# A nanobody against a DUF3368 domain-containing protein

The starting design is a 113-residue nanobody (VHH) modelled against a helical surface of a DUF3368 domain-containing protein from a Candidatus Bathyarchaeota archaeon.

Target sequence: MALVLNATPLIYLSRSGGLQILKSLNTRIYTPKAVYEEVVVEGRRLGKPGADLVDQFVQEGLIIVHRTKLKIKLSSQATGAAPESDWPVDKGEAEVLALAQELDCTAIIDEQVGRNLARLLGIEVHGTVYLLMLAHNNGALTRGQTLAMFKRIVAEGWRISVEDYTAIMEELEQL

Starting design: DVQLVESGGGLVQPGGSLRLSCAASESIAGILLMAWYRQGPGEQRELVAVITDDGAAMYADSVKGRFTISRDNAKNMVYLLMSNLRPEDTAVYYCNRKKDLPWGQGTQVTVSS

Modelled complex:
Amino acid sequence: MALVLNATPLIYLSRSGGLQILKSLNTRIYTPKAVYEEVVVEGRRLGKPGADLVDQFVQEGLIIVHRTKLKIKLSSQATGAAPESDWPVDKGEAEVLALAQELDCTAIIDEQVGRNLARLLGIEVHGTVYLLMLAHNNGALTRGQTLAMFKRIVAEGWRISVEDYTAIMEELEQL
Amino acid sequence: DVQLVESGGGLVQPGGSLRLSCAASESIAGILLMAWYRQGPGEQRELVAVITDDGAAMYADSVKGRFTISRDNAKNMVYLLMSNLRPEDTAVYYCNRKKDLPWGQGTQVTVSS
């Protein structure tokens, strides 16, 4: 199944040296325009490492920047025509969810509010760790490489509670 | 199968420091995660800090910047250096490698003026 990536997976895979795992997933990788603007355009402006690598993947067609046509289903049906600014998620997350719904794709979102909304809408949702596990299952990462990459992602500033970190590390140990 | 014995607790004033020790009965070098938990009066046990076999550490937000977990695989020791202690840090502190494994007696830390 194709994937739609939010900003957080792109940012932290690129910073951790892990963006290459996307090549191993053997599926289409999408991201909405709002996410591209945040990660590449704003990332370059702020001098963020990895912004150029993400753009390179876009230019090579490894990540497809896609404009969603189906953006208001949430606001007109669930929220009574409330504007998108009143949603519990930011613009990037809203576009990821809309695109995942439009293309019948799996959304990759790390933020809890965005994941909860995906579940309420019946959209399959996973986080960045899921991408690492797919790469492991495809043989692109060994168990040890998967653990090391997760630790690098956290070291680069990926926000996670100590409880969730511990649970994920325990899960990855069992691979 | 690995037995863990906590020590180093005591009574300390706010702003003070303590170093807790956890002695393992067997080698910890092959154990991916070692952790400190605490249980305050009337509270549930909570995870405080975790450290991997190669030294990467992660902390609960309530202690970040004040506590440092470390491990010495050669000595089979895990430590928790606690600084700038506050009354809310008062608890029994436990060392363990997994939440579901048996707990030791712990070591009492009391922060009071």

All structures and binding changes here are computational predictions, not experimental observations. Numbering is sequential along each chain rather than by an antibody scheme, and every residue numbered above 113 is the target's.

In the binder's CDR1, L32 rests on target M169 and E173, and L33 also meets M169. Framework L47 lies against V162, E163 and T166. In CDR2, V50 and M58 both contact V162 and Y165, M58 reaches I160, and D54 forms a salt bridge with K151. Each candidate is made from, and compared with, the best design so far, called the parent sequence.

## CDR1 and CDR2 around target M169 and Y165

Candidate 1 changes L to N at position 33 and Y to T at position 59, with a large predicted loss. L33 packs against M169, whereas the polar asparagine only grazes T166, M169 and E170. Position 59 stays at the fringe of V162, so lost nonpolar packing at 33 is the likelier cause, despite a new contact between binder T52 and K151.

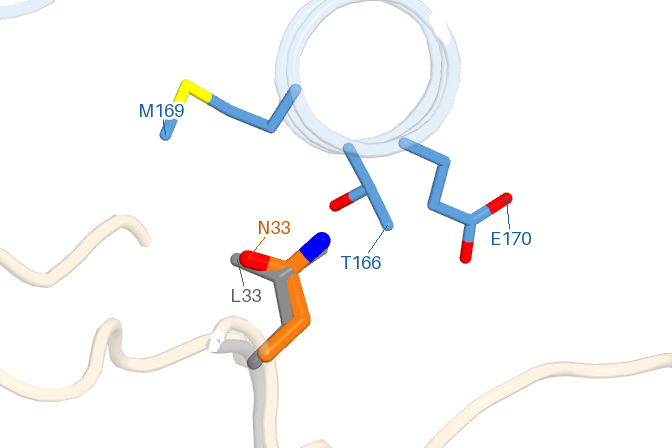
L to N at position 33 beside target T166, M169 and E170, with the old side chain gray, the new one orange and target residues blue. The close-ups each come from a single predicted structure, whose polar contacts are dashed; a bond that most other predictions lack is treated as absent in the text.

Candidate 2 combines V to Y at position 50 with K to R at position 98, and predicted binding is far weaker. No reliable binding mode emerges. V50 sits against V162 and Y165, where a tyrosine ring may not fit, while K98 in CDR3 only brushes E170.

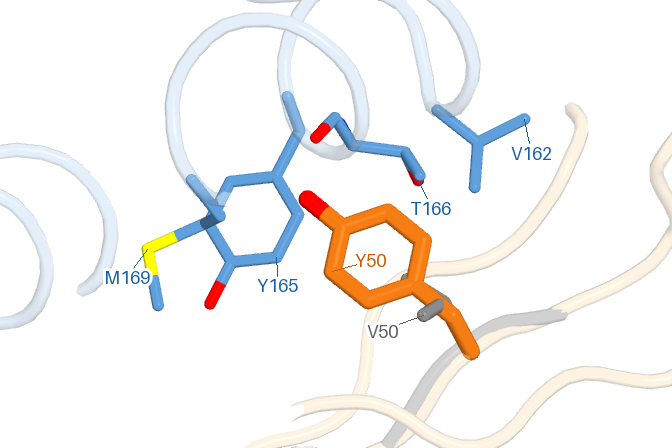
V to Y at position 50, overlaid on the parent's pose, with target V162, Y165, T166 and M169.

Candidate 3, L to S at position 33 with Y to H at position 59, is expected to hurt greatly. The small serine gives up M169 and finds no lasting contact, while histidine, like tyrosine, hardly reaches V162. This again suggests that leucine's cover of the methionine matters.

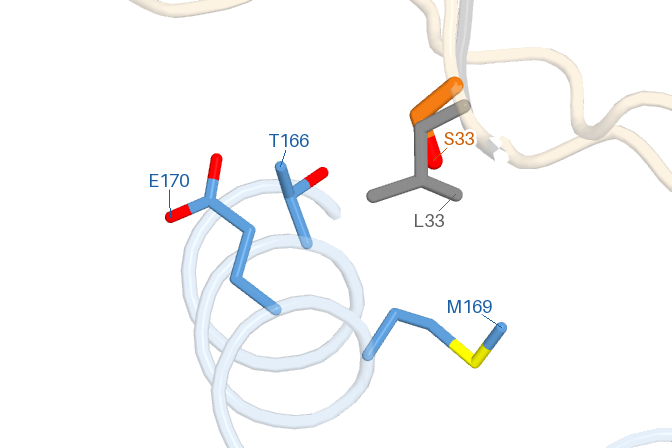
L to S at position 33, with target T166, M169 and E170.

Candidate 4 carries L to I at position 32 and T to Y at position 52, and is predicted to be strongly deleterious. Its placement on the target is uncertain. Isoleucine branches nearer the backbone and may disturb the fit against M169 and E173, or tyrosine may crowd the space by K151, Y165 and M169 that T52 lightly touches.

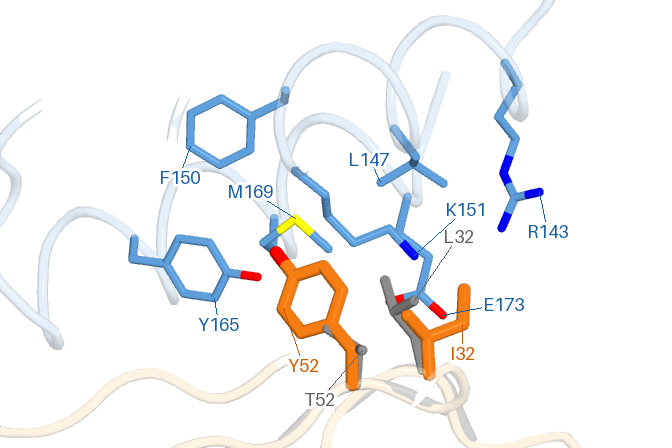
L to I at position 32 and T to Y at position 52, overlaid on the parent's pose, with target L147, K151, Y165, M169 and E173.

## The patch spanning target K151 to E170

Candidate 5 makes T to S at position 52 and A to F at position 56, giving a predicted gain. A56 only skims Y165, but phenylalanine lies against K151, V154, A155 and Y165. Serine keeps just a light touch on K151. Burying a ring among nonpolar side chains and the lysine's hydrocarbon stem plausibly explains the gain, though neither substitution is tested alone. This becomes the parent sequence.

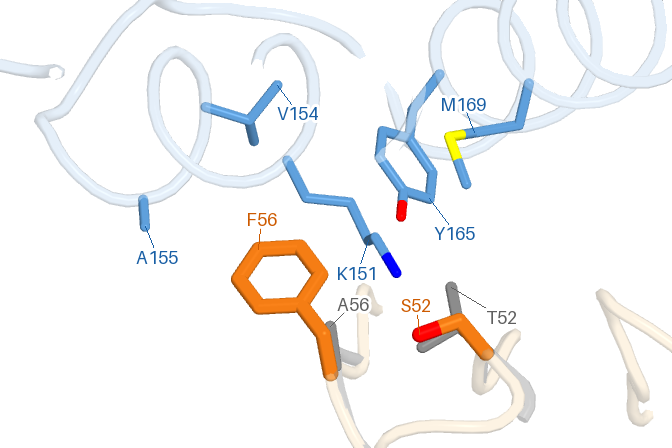
A to F at position 56 and T to S at position 52, with target K151, V154, A155 and Y165.

Candidate 6, F to A at position 56 with M to K at position 58, is predicted to be roughly neutral. The ring's contacts vanish, but K58 keeps methionine's contacts with V154 and Y165 and adds V162. Binder D53 gains a salt bridge to K151, L33 reaches T166, and V50 reaches V162. These additions may offset the missing ring. The parent sequence stays unchanged.

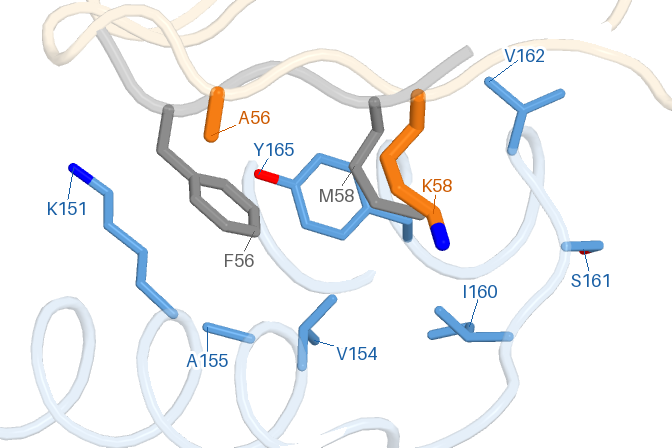
M to K at position 58 and F to A at position 56, with target K151, V154, V162 and Y165.

Candidate 7 pairs L to Y at position 33 with S to V at position 52, and is predicted to diminish binding sharply. Y33 trades M169 for T166 and E170, hydrogen bonding to the latter, and V52 settles against K151, Y165 and M169. The K151 salt bridge passes from D54 to D53, F56 loses K151, M58 shifts from V154 to I160, and V50 gains T166. The larger side chains may make their contacts at the expense of the existing fit.

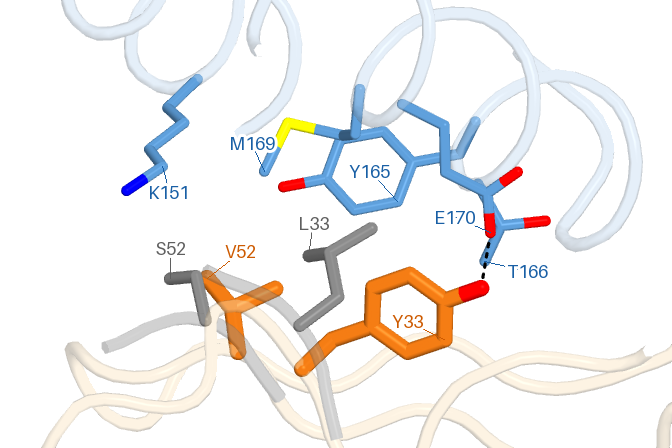
L to Y at position 33 and S to V at position 52, with target K151, Y165, T166, M169 and E170.

Candidate 8 changes M to V at position 58 and K to R at position 98, and predicted binding is stronger. Position 58 keeps Y165 and exchanges V154 for V162, a nonpolar spot that may suit the compact, less flexible valine. Arginine, like lysine, only brushes E170 and Q174. Their contributions cannot be separated, and both enter the parent sequence.

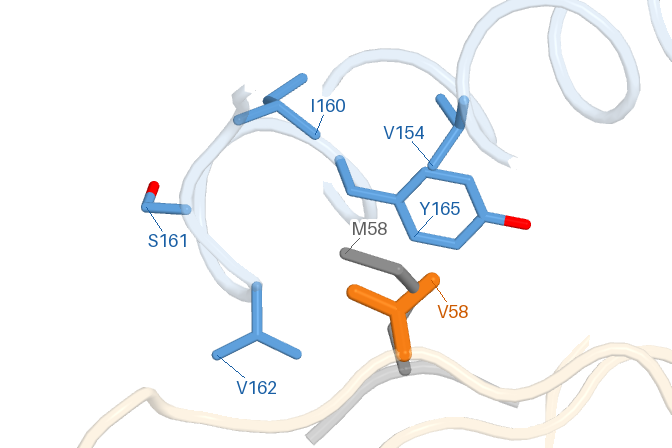
M to V at position 58, with target V154, V162 and Y165.

## Binder positions 32 and 50

Candidate 9 takes L to I at position 32 and V to H at position 50, for a large predicted loss. It has no dependable pose. In the parent sequence, L32 spans L147, M169 and E173, and V50 rests on Y165. A larger, more polar histidine may fit poorly there, and the isoleucine may contribute too.

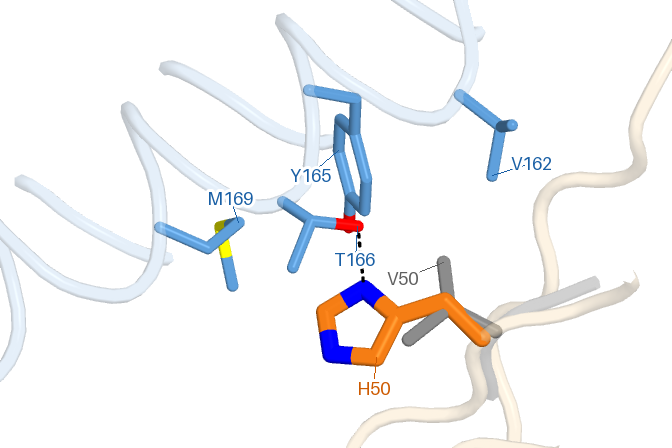
V to H at position 50, with target V162, Y165, T166 and M169.

Candidate 10, L to I at position 32 with Y to D at position 59, is expected to hurt. Isoleucine retains E173 but loses L147 and M169, while position 59 remains marginal to V162. Leucine and isoleucine are isomers, so shape appears to matter at 32, although the added charge at 59 could also count.

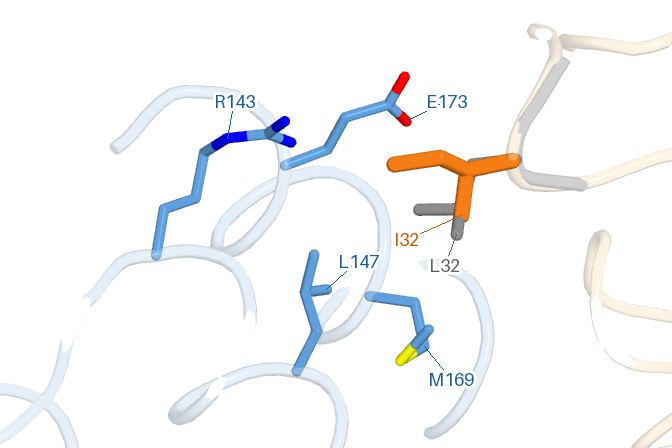
L to I at position 32, with target R143, L147, M169 and E173.

## CDR2 positions 56 and 58 and their neighbours

Candidate 11 has F to R at position 56 and R to K at position 98, and predicted binding is much weaker. The complex cannot be modelled with confidence. Arginine would put a positive charge beside K151 on the largely nonpolar patch that F56 covers, which seems more disruptive than restoring lysine at the periphery.

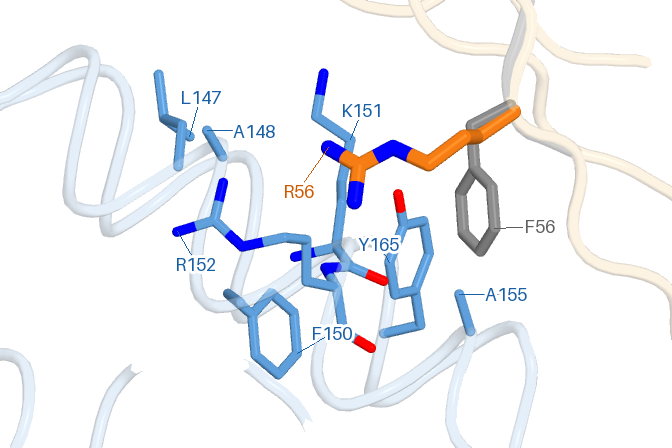
F to R at position 56, overlaid on the parent's pose, with target K151, R152, A155 and Y165.

Candidate 12 introduces F to W at position 56 and V to W at position 58, and is predicted to be highly deleterious. Its new contacts cannot be assigned reliably. F56 and V58 both lean on Y165, and two tryptophans may be too bulky to share that surface.

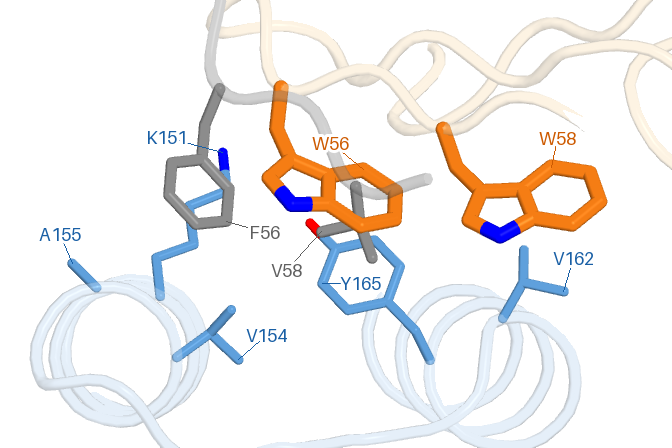
F to W at position 56 and V to W at position 58, with target K151, V154, V162 and Y165.

Candidate 13, D to L at position 53 with F to Y at position 56, brings a large predicted loss. Its pose is also unresolved. Leucine removes a negative charge near K151, and tyrosine adds a hydroxyl that may be costly to bury where F56 sits. Either could be responsible.

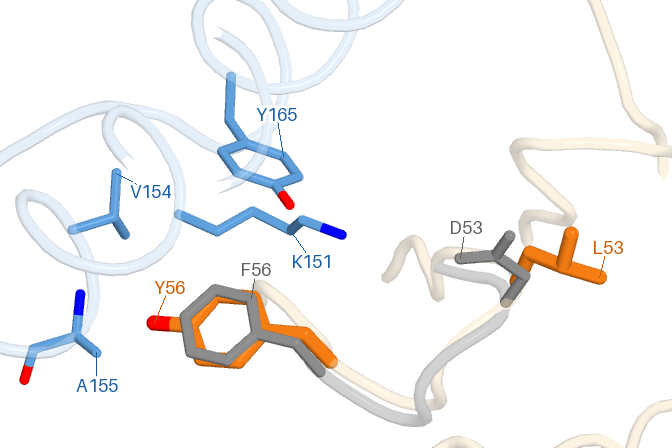
F to Y at position 56 and D to L at position 53, with target K151, V154, A155 and Y165.

Candidate 14 combines F to A at position 56 with V to I at position 58, and is predicted to diminish binding. Isoleucine keeps V162 and Y165, but alanine holds none of the ring's contacts, and binder L47 loses E163. L33, V50 and D53 gain the same contacts as in candidate 6, apparently without compensating this time.

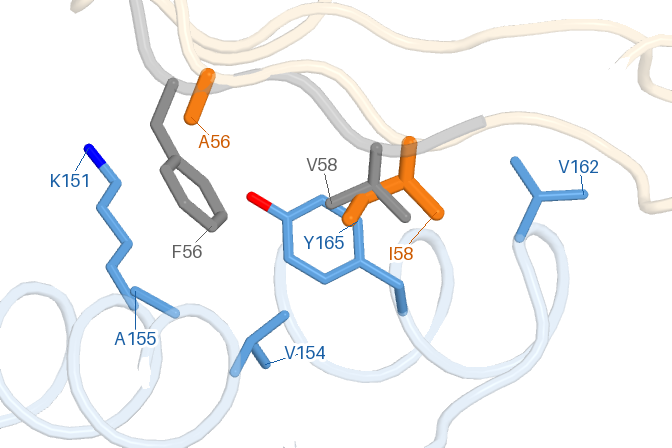
V to I at position 58 and F to A at position 56, with target K151, V154, V162 and Y165.

Candidate 15 changes S to D at position 52 and F to Y at position 56, and predicted binding is weaker. D52 hydrogen bonds to Y165, but Y56 keeps only V154 among phenylalanine's partners. The extra L33, V50 and D53 contacts recur, as does L47's loss of E163. The new contacts seem not to repay the lost ring packing.

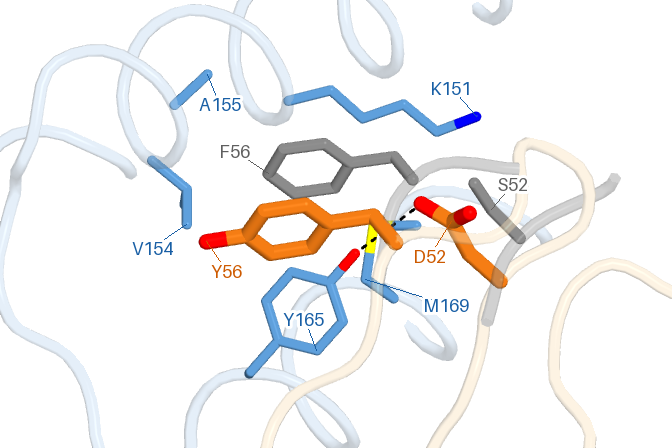
F to Y at position 56 and S to D at position 52, with target K151, V154, A155 and Y165.

Candidate 16, V to M at position 58 with R to N at position 98, is expected to hurt. Methionine keeps Y165 and returns from V162 to V154. Asparagine packs against and hydrogen bonds to E170, which arginine only grazes. The contacts alone do not explain the loss, though it agrees with candidate 8 in favoring V58 and R98 as a pair.

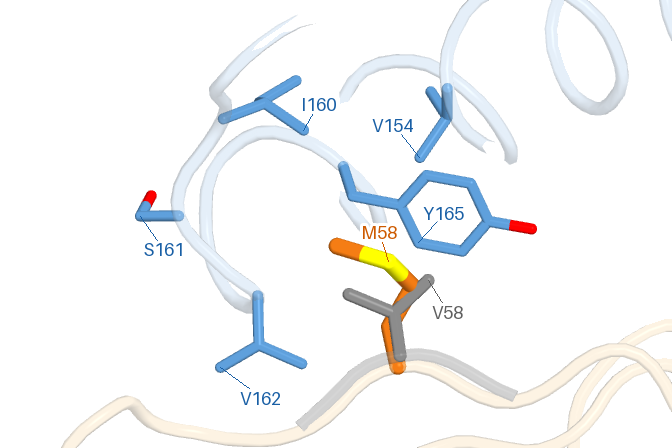
V to M at position 58, with target V154, V162 and Y165.

## The whole interface

The best design is candidate 8, which carries S52, F56, V58 and R98. Its predicted binding is far stronger than the starting design's, and its interface is modelled with confidence.

Final design: DVQLVESGGGLVQPGGSLRLSCAASESIAGILLMAWYRQGPGEQRELVAVISDDGFAVYADSVKGRFTISRDNAKNMVYLLMSNLRPEDTAVYYCNRRKDLPWGQGTQVTVSS

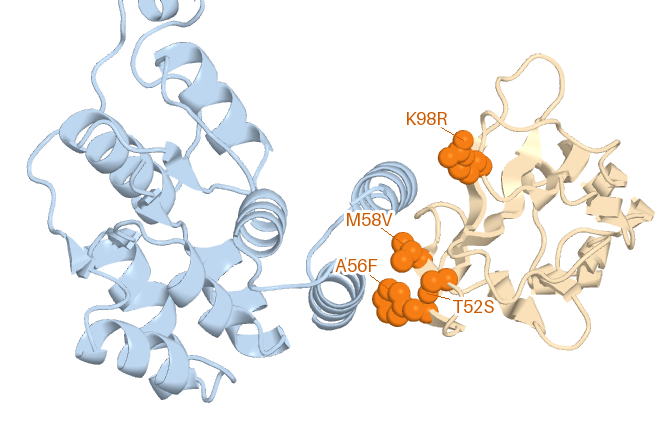
The final complex, with the target pale blue, the binder pale orange and side chains that differ from the start as orange spheres.

The predictions favor a closely fitted, mostly nonpolar binder surface. In CDR1, that means leucines at 32 and 33 over target M169, with L32 extending to L147 and E173. In CDR2, it means phenylalanine at 56 against K151, V154, A155 and Y165, compact valines at 50 and 58 around Y165, and a small residue at 52. Framework L47 and the salt bridge from D54 to K151 complete the interface, though neither position is varied.

Since all substitutions come in pairs, what to avoid at any one position is an inference. The predictions disfavor polar or aromatic replacements at 33, isoleucine at 32, rings at 50, 52 or 58, and charge, a hydroxyl or extra bulk at 56. They favor keeping the nonpolar fit over trading it for new hydrogen bonds.